Biochemist: The target is a Knr4/Smi1-like domain-containing protein.

Its sequence is: MGNTPGRDVGCRYAWRDLLQRWSDEWLDPVLHEQERAEPFPDAVRRARWLGTTGVTSGELGALEKRLGVSLPPSYRQFLLTSNGWRSTTPDIHRVLPAHEVGWTRDLDPELVTGWTEGYQGAERVGDEEYFLYGKAQSPTTLRPEYLPHTLKISHTPNATDVYLLNPCVLTPDGEWEAWYLAHWLPGAVRYPSFWDLMNDEYEDFHGERRAQQVHPGTDRTGGRSTA

The starting minibinder is: MSLKEQAEEIVKEAEEGKLDVITATSKLVSIFGDEQKKEYKKAFKEYLEKHPDINPNKILANLEIKIPLIKEIVKRAFKKIQ

Backbone model:
């Protein structure tokens, strides 16, 4: 139940529009030149697309068979639009292509152990506090027992920041709770869906661009705010 | 009590073993404004750059690493916003 209700509705998530705007803004040398560690390849600049060709339906089916689950609709539609993604913000180096994703317990067992040990002394977060989404959420209200069951969908070389999808928390329309997990928070900014996570990541990225346009030369150290 | 004084008290309680590391960090983040949070993240990332031998997955449970990091973060979060 709840995997992809309304699958025939078409583009429920406007991924093409979002990712194209994101690509155009990343490729704008005036707005983000100072924040890039290295320039994008010429082929990427000419294509004006930071992603790749989306997976086929067959490739998506093979992924779901390998994982033993039906993926949430926003993430499925993302992969059909782009098989992975480059940097979303300076903190996330890649959103992984379908053949690289896997369960966190398999791909990064040290991440699971580290967070579990770090939270050994913390009381388990109750539902009322845990399921606050948006500005009221505290990222430190983490339930580390979910970590081994999450799907790891991003990569950052030092593993300090990662995107995870949590099938232990099902949300409306067949979605999985999505996490931006980071050691500096510490904890996870949690979203009702991958679509919500990526929109918030875009808004964080875009807010930096807006600040540059109003106050050129202002310090623009990007970061996620959880109030 | 000022926000700086509140932050220093949280660090002191953590040093004295009265707060675990996650609780201390949660309390600090809860009193930070947007600028302190930006400096907090910056200090954390710079600390890891200066100590490449530290496995980030060990920080959360290791008080010998976490307390000096928390103290540096508090110092920087309130120095720049003066």
């Amino acid at each position: 139940m709840g995997n992809t209700p309304g699958r025939d509705v078409g583009c429920r998530y406007a991924w093409r529009d979002l990712l194209q705007r994101w690509s155009d803004e990343w490729l704008d040398p005036v707005l983000h030149e100072q924040e890039r560690a290295e320039p994008f390849p010429d082929a990427v600049r000419r294509a004006r697309w930071l992603g790749t060709t989306g997976v086929t339906s067959g490739e998506l089916g093979a992924l779901e068979k390998r994982l033993g689950v039906s993926l949430p609709p926003s993430y499925r539609q993302f992969l059909l639009t782009s098989n992975g993604w480059r940097s979303t913000t300076p903190d996330i180096h890649r959103v992984l292509p379908a053949h690289e994703v896997g369960w966190t317990r398999d791909l990064d067992p040290e991440l699971v152990t580290g967070w579990t040990e770090g939270y050994q002394g913390a009381e388990r977060v109750g539902d009322e506090e845990y399921f606050l989404y948006g500005k009221a959420q505290s990222p430190t209200t983490l339930r580390p027992e979910y970590l081994p069951h999450t799907l790891k969908i991003s990569h950052t070389p030092n593993a300090t920041d990662v995107y995870l999808l949590n099938p232990c928390v099902l949300t409306p329309d067949g979605e999985w709770e999505a996490w931006y997990l980071a050691h500096w928070l510490p904890g996870a900014v949690r979203y009702p869906s991958f679509w919500d996570l990526m929109n918030d990541e875009y808004e964080d990225f875009h807010g930096e661009r807006r600040a540059q346009q109003v106050h050129p030369g202002t310090d623009r150290t990007g970061g996620r705010s959880t109030a | 009590m000022s926000l700086k004084e509140q932050a220093e008290e949280i660090v002191k309680e953590a040093e004295e073993g009265k707060l675990d590391v996650i609780t201390a960090t949660s309390k600090l983040v809860s009193i930070f404004g947007d600028e302190q949070k930006k400096e907090y993240k910056k200090a954390f990332k710079e600390y890891l750059e200066k100590h490449p031998d530290i496995n980030p997955n060990k920080i959360l449970a290791n008080l010998e690493i976490k307390i000096p990091l928390i103290k540096e973060i508090v110092k920087r979060a309130f120095k720049k916003i003066q």

Structural biologist: All the structures and outcomes here are computed predictions, with no experimental measurement behind them.

Biochemist: The first round puts asparagine in place of Ser26, in the binder's second helix. What happens?

Structural biologist: Predicted affinity is about the same. Asparagine hydrogen-bonds to the target's Thr140 and rests against it, just as serine does, while binder Ala61 loses contact with target Glu117. The starting design remains the running best.

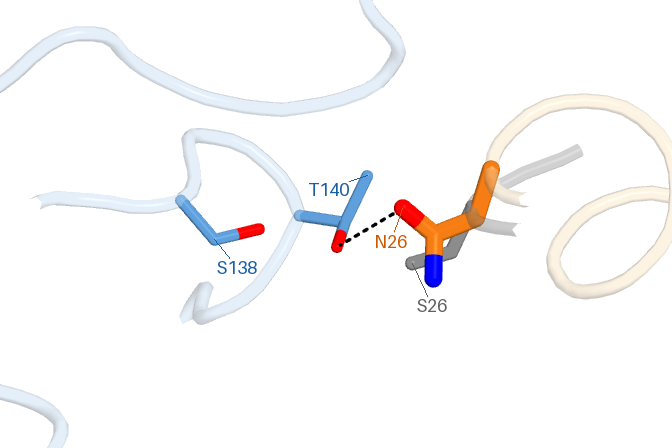
Asparagine in place of Ser26 near target Ser138 and Thr140, with the old side chain gray, the new one orange and target residues blue. Throughout, dashed lines are the polar contacts of just the one model drawn; the description keeps to bonds found in a majority of the models.

Biochemist: What about phenylalanine in place of Lys41, in the binder's third helix?

Structural biologist: It ranks far lower and is dropped. Lysine forms a salt bridge with target Asp91 and lies against target Trp184. Phenylalanine has no charge to offer the aspartate, which may explain the loss, but its placement is too uncertain to describe.

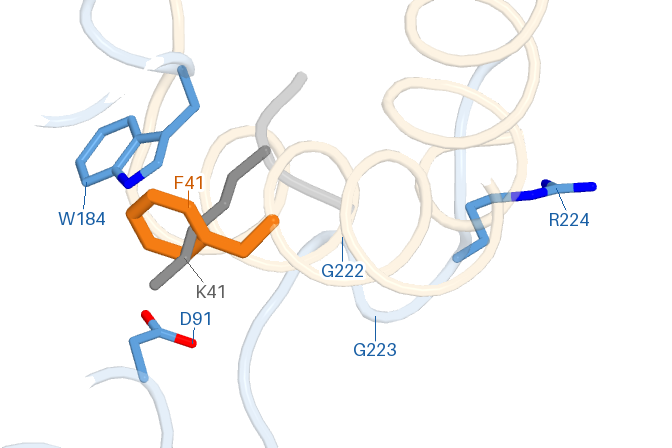
Phenylalanine in place of Lys41, with target Asp91 and Trp184.

Biochemist: And tryptophan in place of Lys41?

Structural biologist: The modelled interaction gets much weaker, so lysine stays. Tryptophan touches both target partners and even hydrogen-bonds to Asp91, but the salt bridge is gone, as is another between binder Lys45 and target Asp161. A neutral hydrogen bond seems a poor substitute for a charge pair here.

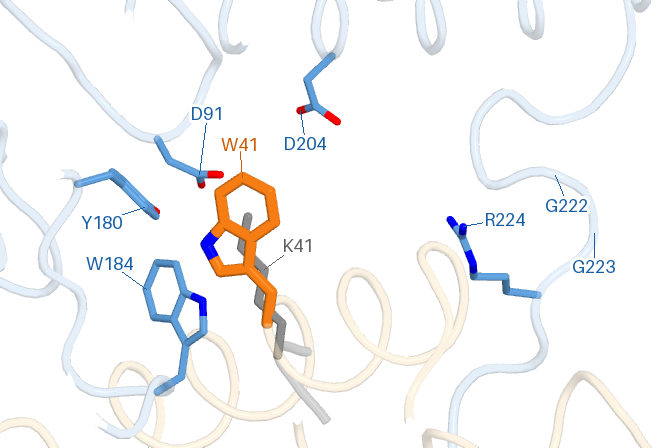
Tryptophan in place of Lys41, with target Asp91, Tyr180 and Trp184.

Biochemist: How does aspartate in place of Lys41 fare?

Structural biologist: That design is far less likely to bind, by the model, and is set aside. There is no reliable geometry to inspect, but a negative side chain would plausibly repel the target's Asp91, which lysine attracts.

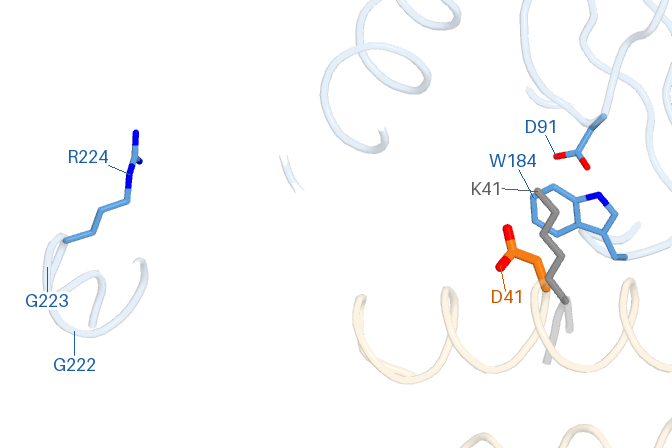
Aspartate in place of Lys41, with target Asp91 and Trp184.

Biochemist: A turn along that helix, what does tyrosine in place of Lys45 do?

Structural biologist: The ranking hardly moves, and the running best stands. Lysine's salt bridges to target Asp91 and Asp161 give way to glancing contacts with target Asp91, Ile92 and Asn158. Elsewhere, binder Leu60 gains contact with target Pro186, and binder Asn55 loses its hydrogen bond to target Glu110. These salt bridges appear more dispensable than the one at binder position 41.

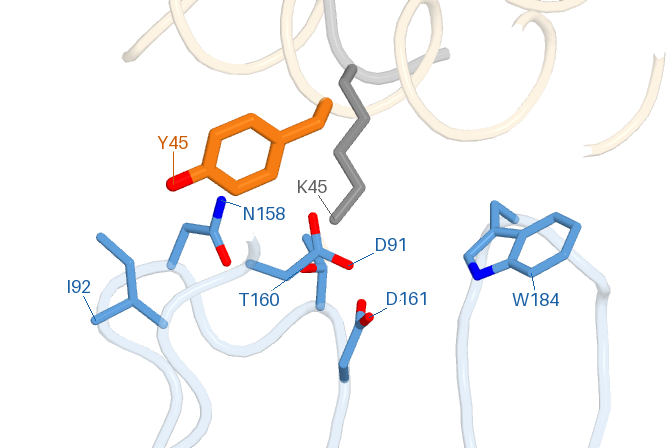
Tyrosine in place of Lys45, with target Asp91, Ile92, Asn158 and Asp161.

Biochemist: What comes of arginine in place of Lys41?

Structural biologist: Predicted affinity holds level, so the change is not kept. Arginine preserves the salt bridge to target Asp91 and the contact with Trp184, and adds a hydrogen bond to target Tyr180. Binder Lys45 and Asn55 lose their links to target Asp161 and Glu110, respectively. Of the replacements for Lys41, only the positive one is tolerated, which suggests that charge is what counts.

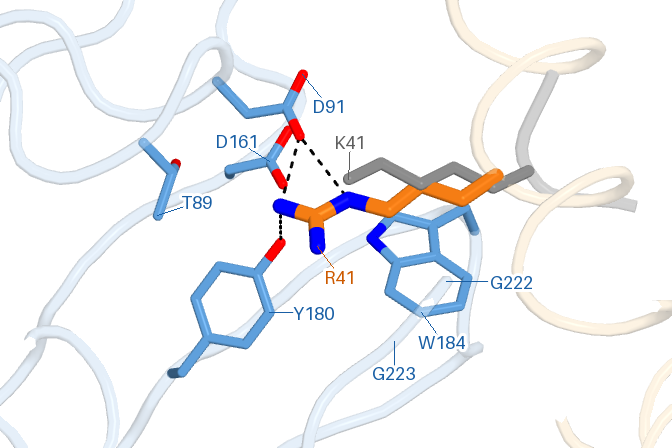
Arginine in place of Lys41, with target Asp91, Tyr180 and Trp184.

Biochemist: And tryptophan in place of Lys45?

Structural biologist: It ranks lower, and lysine is retained. The ring lies against target Asn158 and Thr160, both salt bridges disappear, and the binder shifts on the target. Tyrosine gives up the same bridges at no clear cost, so the larger ring and the shift are the likelier causes.

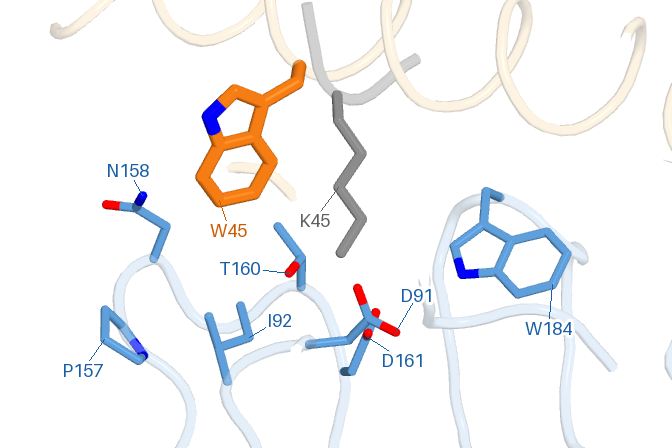
Tryptophan in place of Lys45, with target Asp91, Asn158, Thr160 and Asp161.

Biochemist: This round has arginine in place of Lys37, earlier in the same helix.

Structural biologist: The modelled interaction is essentially unchanged. Neither side chain holds a consistent contact with the target, and the charge is the same, so the running best carries on as it is.

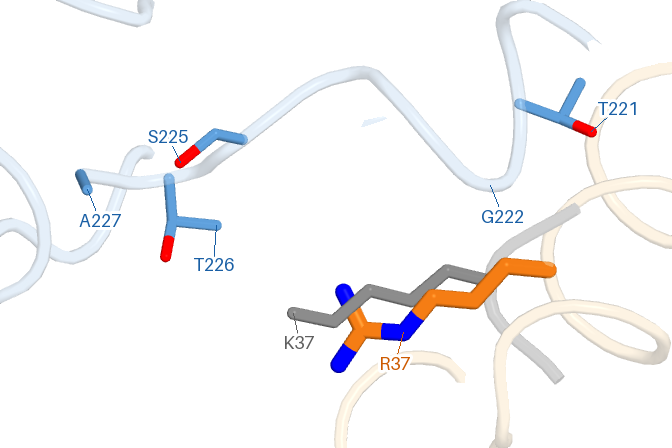
Arginine in place of Lys37, with target Thr221, Gly222 and Ser225.

Biochemist: What about glutamate in place of Leu63, in the binder's fourth helix?

Structural biologist: Predicted affinity is higher, and this becomes the running best. Neither residue makes lasting contact with the target. Binder Leu60 picks up target Pro186, while hydrogen bonds are lost from binder Tyr40 to the backbone of target Trp184 and from binder Asn55 to target Glu110. These contacts do not clearly explain the gain.

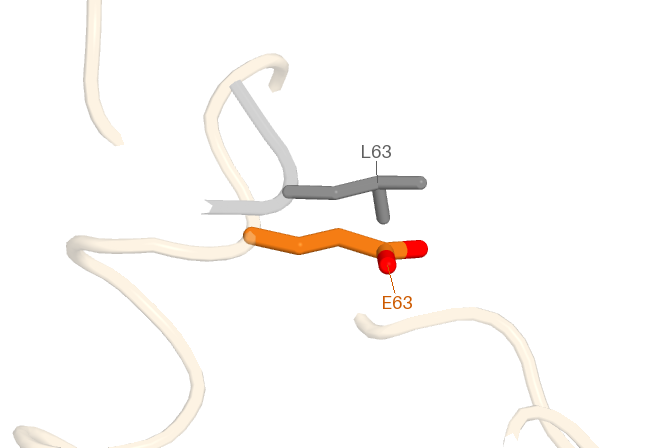
Glutamate in place of Leu63, with no target residue near enough to draw.

Biochemist: With Glu63 carried forward, how does valine in place of Pro56 do in the binder's loop?

Structural biologist: It ranks about the same and is not adopted. Proline sits against target Thr160, and its backbone hydrogen-bonds to target His183. Valine keeps both interactions and also nestles against target Ala159 and His183, without evident benefit.

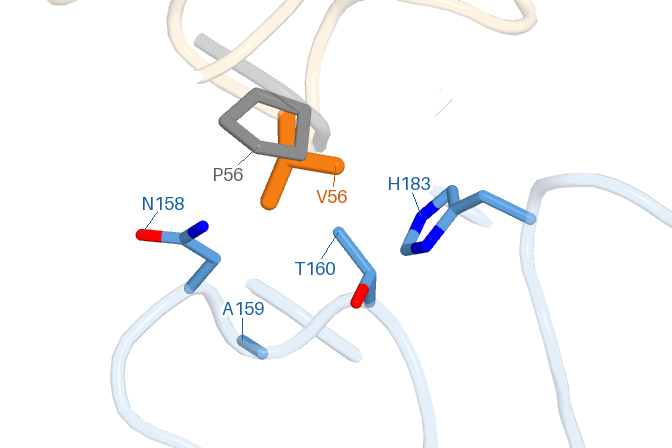
Valine in place of Pro56, with target Ala159, Thr160 and His183.

Biochemist: And leucine in place of Tyr40, in the third helix?

Structural biologist: The binder is less likely to bind, by the model, so tyrosine stays. In the running best, tyrosine only grazes target Trp184, whereas leucine packs against it. The contacts therefore leave the loss unexplained.

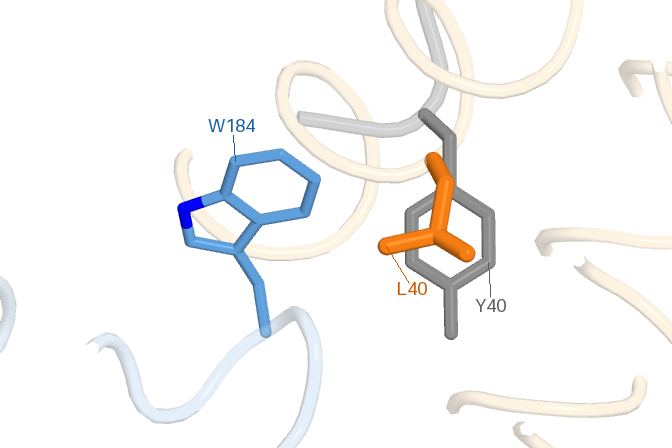
Leucine in place of Tyr40, with target Trp184.

Biochemist: Further along that helix, what follows from serine in place of Leu48?

Structural biologist: There is no real difference in predicted affinity, and leucine is kept. Leucine brushes target Thr160, while serine brushes both that and Asn158. The binder also repositions: its Asp20, Ile22 and Val29 gain contacts with target Gly121, Gly118 and Leu185, respectively. Meanwhile binder Ile22 leaves target Pro186, binder Lys38 loses a salt bridge to target Glu208, and binder Pro56 loses its backbone hydrogen bond to target His183. The gains and losses may cancel.

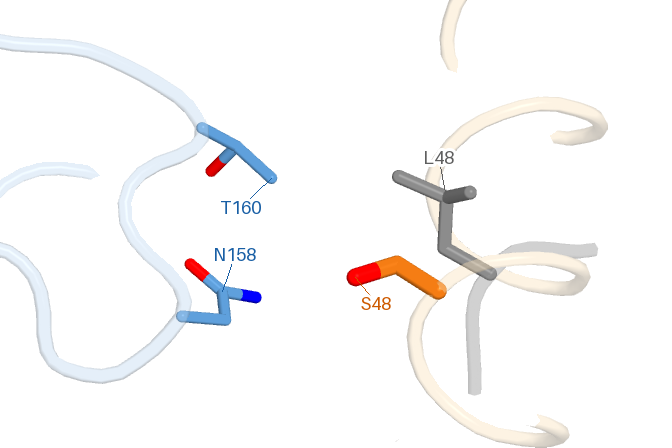
Serine in place of Leu48, with target Asn158 and Thr160.

Biochemist: What does glutamate in place of Lys50, also in the third helix, do?

Structural biologist: The modelled interaction gets stronger, and Glu50 joins the running best. Neither side chain engages the target steadily. Binder Pro56 gains packing against target His183, binder Leu60 trades His183 for target Gly118 and Tyr119, and binder Ile22 loses target Pro186. The charge reversal may act indirectly, perhaps through the neighboring loop, but the contacts do not establish a cause.

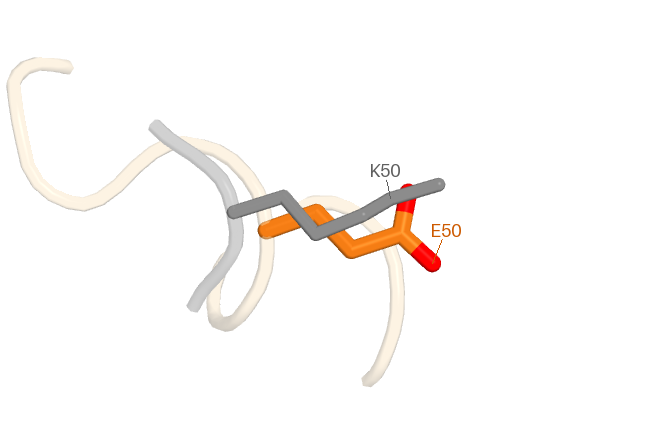
Glutamate in place of Lys50, with no target residue close enough to show.

Biochemist: Back in the second helix, how about leucine in place of Val29?

Structural biologist: It ranks higher and is carried forward. Valine only skims target Trp184 and Leu185, whereas leucine settles against Leu185 and Pro186. Its extra reach probably lets it cover this nonpolar patch better. The gain comes even though binder Ile22 and Ser26 lose their contacts with target Thr140, including the serine's hydrogen bond.

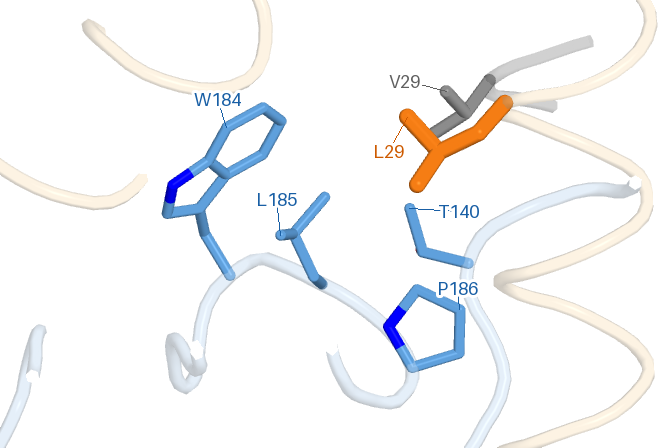
Leucine in place of Val29, with target Trp184, Leu185 and Pro186.

Biochemist: And leucine in place of Thr25, a turn away?

Structural biologist: That design is about as likely to bind, by the model, so threonine remains. Both side chains lean on target Pro186, and the larger, more hydrophobic one finds no additional partner.

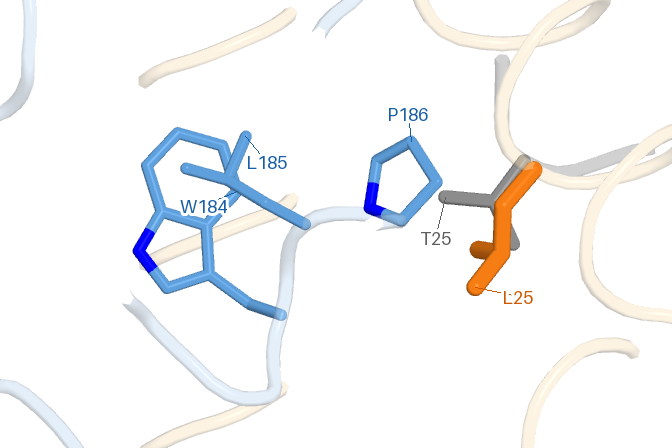
Leucine in place of Thr25, with target Trp184, Leu185 and Pro186.

Biochemist: What happens with tyrosine in place of Asn57, in the binder's loop?

Structural biologist: Predicted affinity is lower, and the change is discarded. Asparagine fits against target Glu110 and Leu111 and hydrogen-bonds to target His183. Tyrosine keeps the first two contacts and reaches target Asp108 and Ala159, hydrogen-bonding to Asp108 instead of His183. Binder Pro56 also loses its packing on His183, and binder Leu29 loses target Pro186, although binder Ser26 regains target Thr140 and binder Leu60 gains Pro186. The bulky ring may disturb the loop's fit around His183.

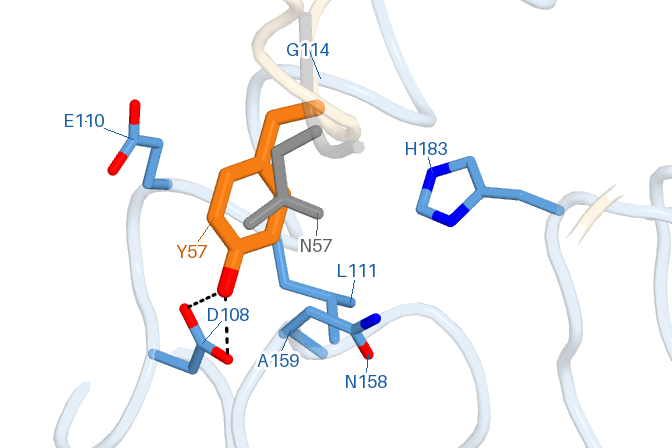
Tyrosine in place of Asn57, with target Asp108, Glu110, Leu111 and His183.

Biochemist: Which design comes out best overall?

Structural biologist: The one with glutamate in place of Leu63, glutamate in place of Lys50 and leucine in place of Val29. It ranks far higher than the start, and its interface is predicted with confidence.

Its sequence is: MSLKEQAEEIVKEAEEGKLDVITATSKLLSIFGDEQKKEYKKAFKEYLEEHPDINPNKILANEEIKIPLIKEIVKRAFKKIQ

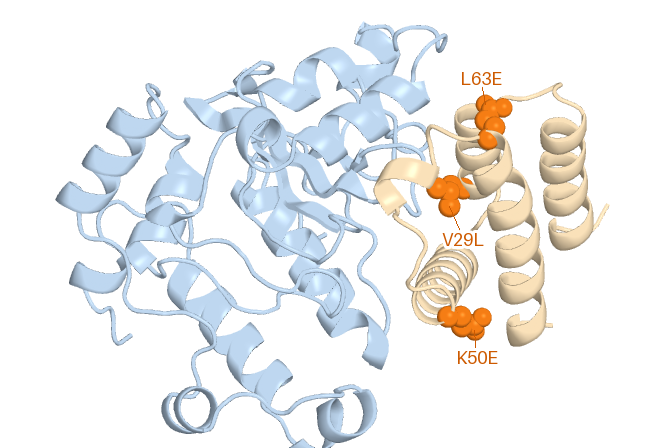
The whole final complex, with the target pale blue, the binder pale orange and the side chains that differ from the start as orange spheres.

Biochemist: So what does this target want from a binder?

Structural biologist: Most clearly, the predictions favor a long, positive side chain at binder position 41, lysine or arginine, paired with target Asp91 and lying against Trp184. They also favor nonpolar cover for the target loop from His183 to Pro186, supplied by binder Tyr40, Phe44, Thr25 and Leu29, with leucine preferred to valine at 29.

In the binder's loop, the favored design has Pro56 and a compact, polar Asn57 hydrogen-bonding to target His183. Binder Asn55 and Lys58 engage target Glu110, while binder Leu60 and Ile22 meet target Trp115 and Tyr119, respectively, though no change tests these four or Phe44. Glutamates at binder positions 50 and 63 are favored too, despite having no stable target partner.

The predictions argue against aromatic or acidic residues at binder position 41, tryptophan at 45, leucine at 40 and tyrosine at 57. Extra contacts alone, as with valine at 56, do not ensure higher predicted affinity.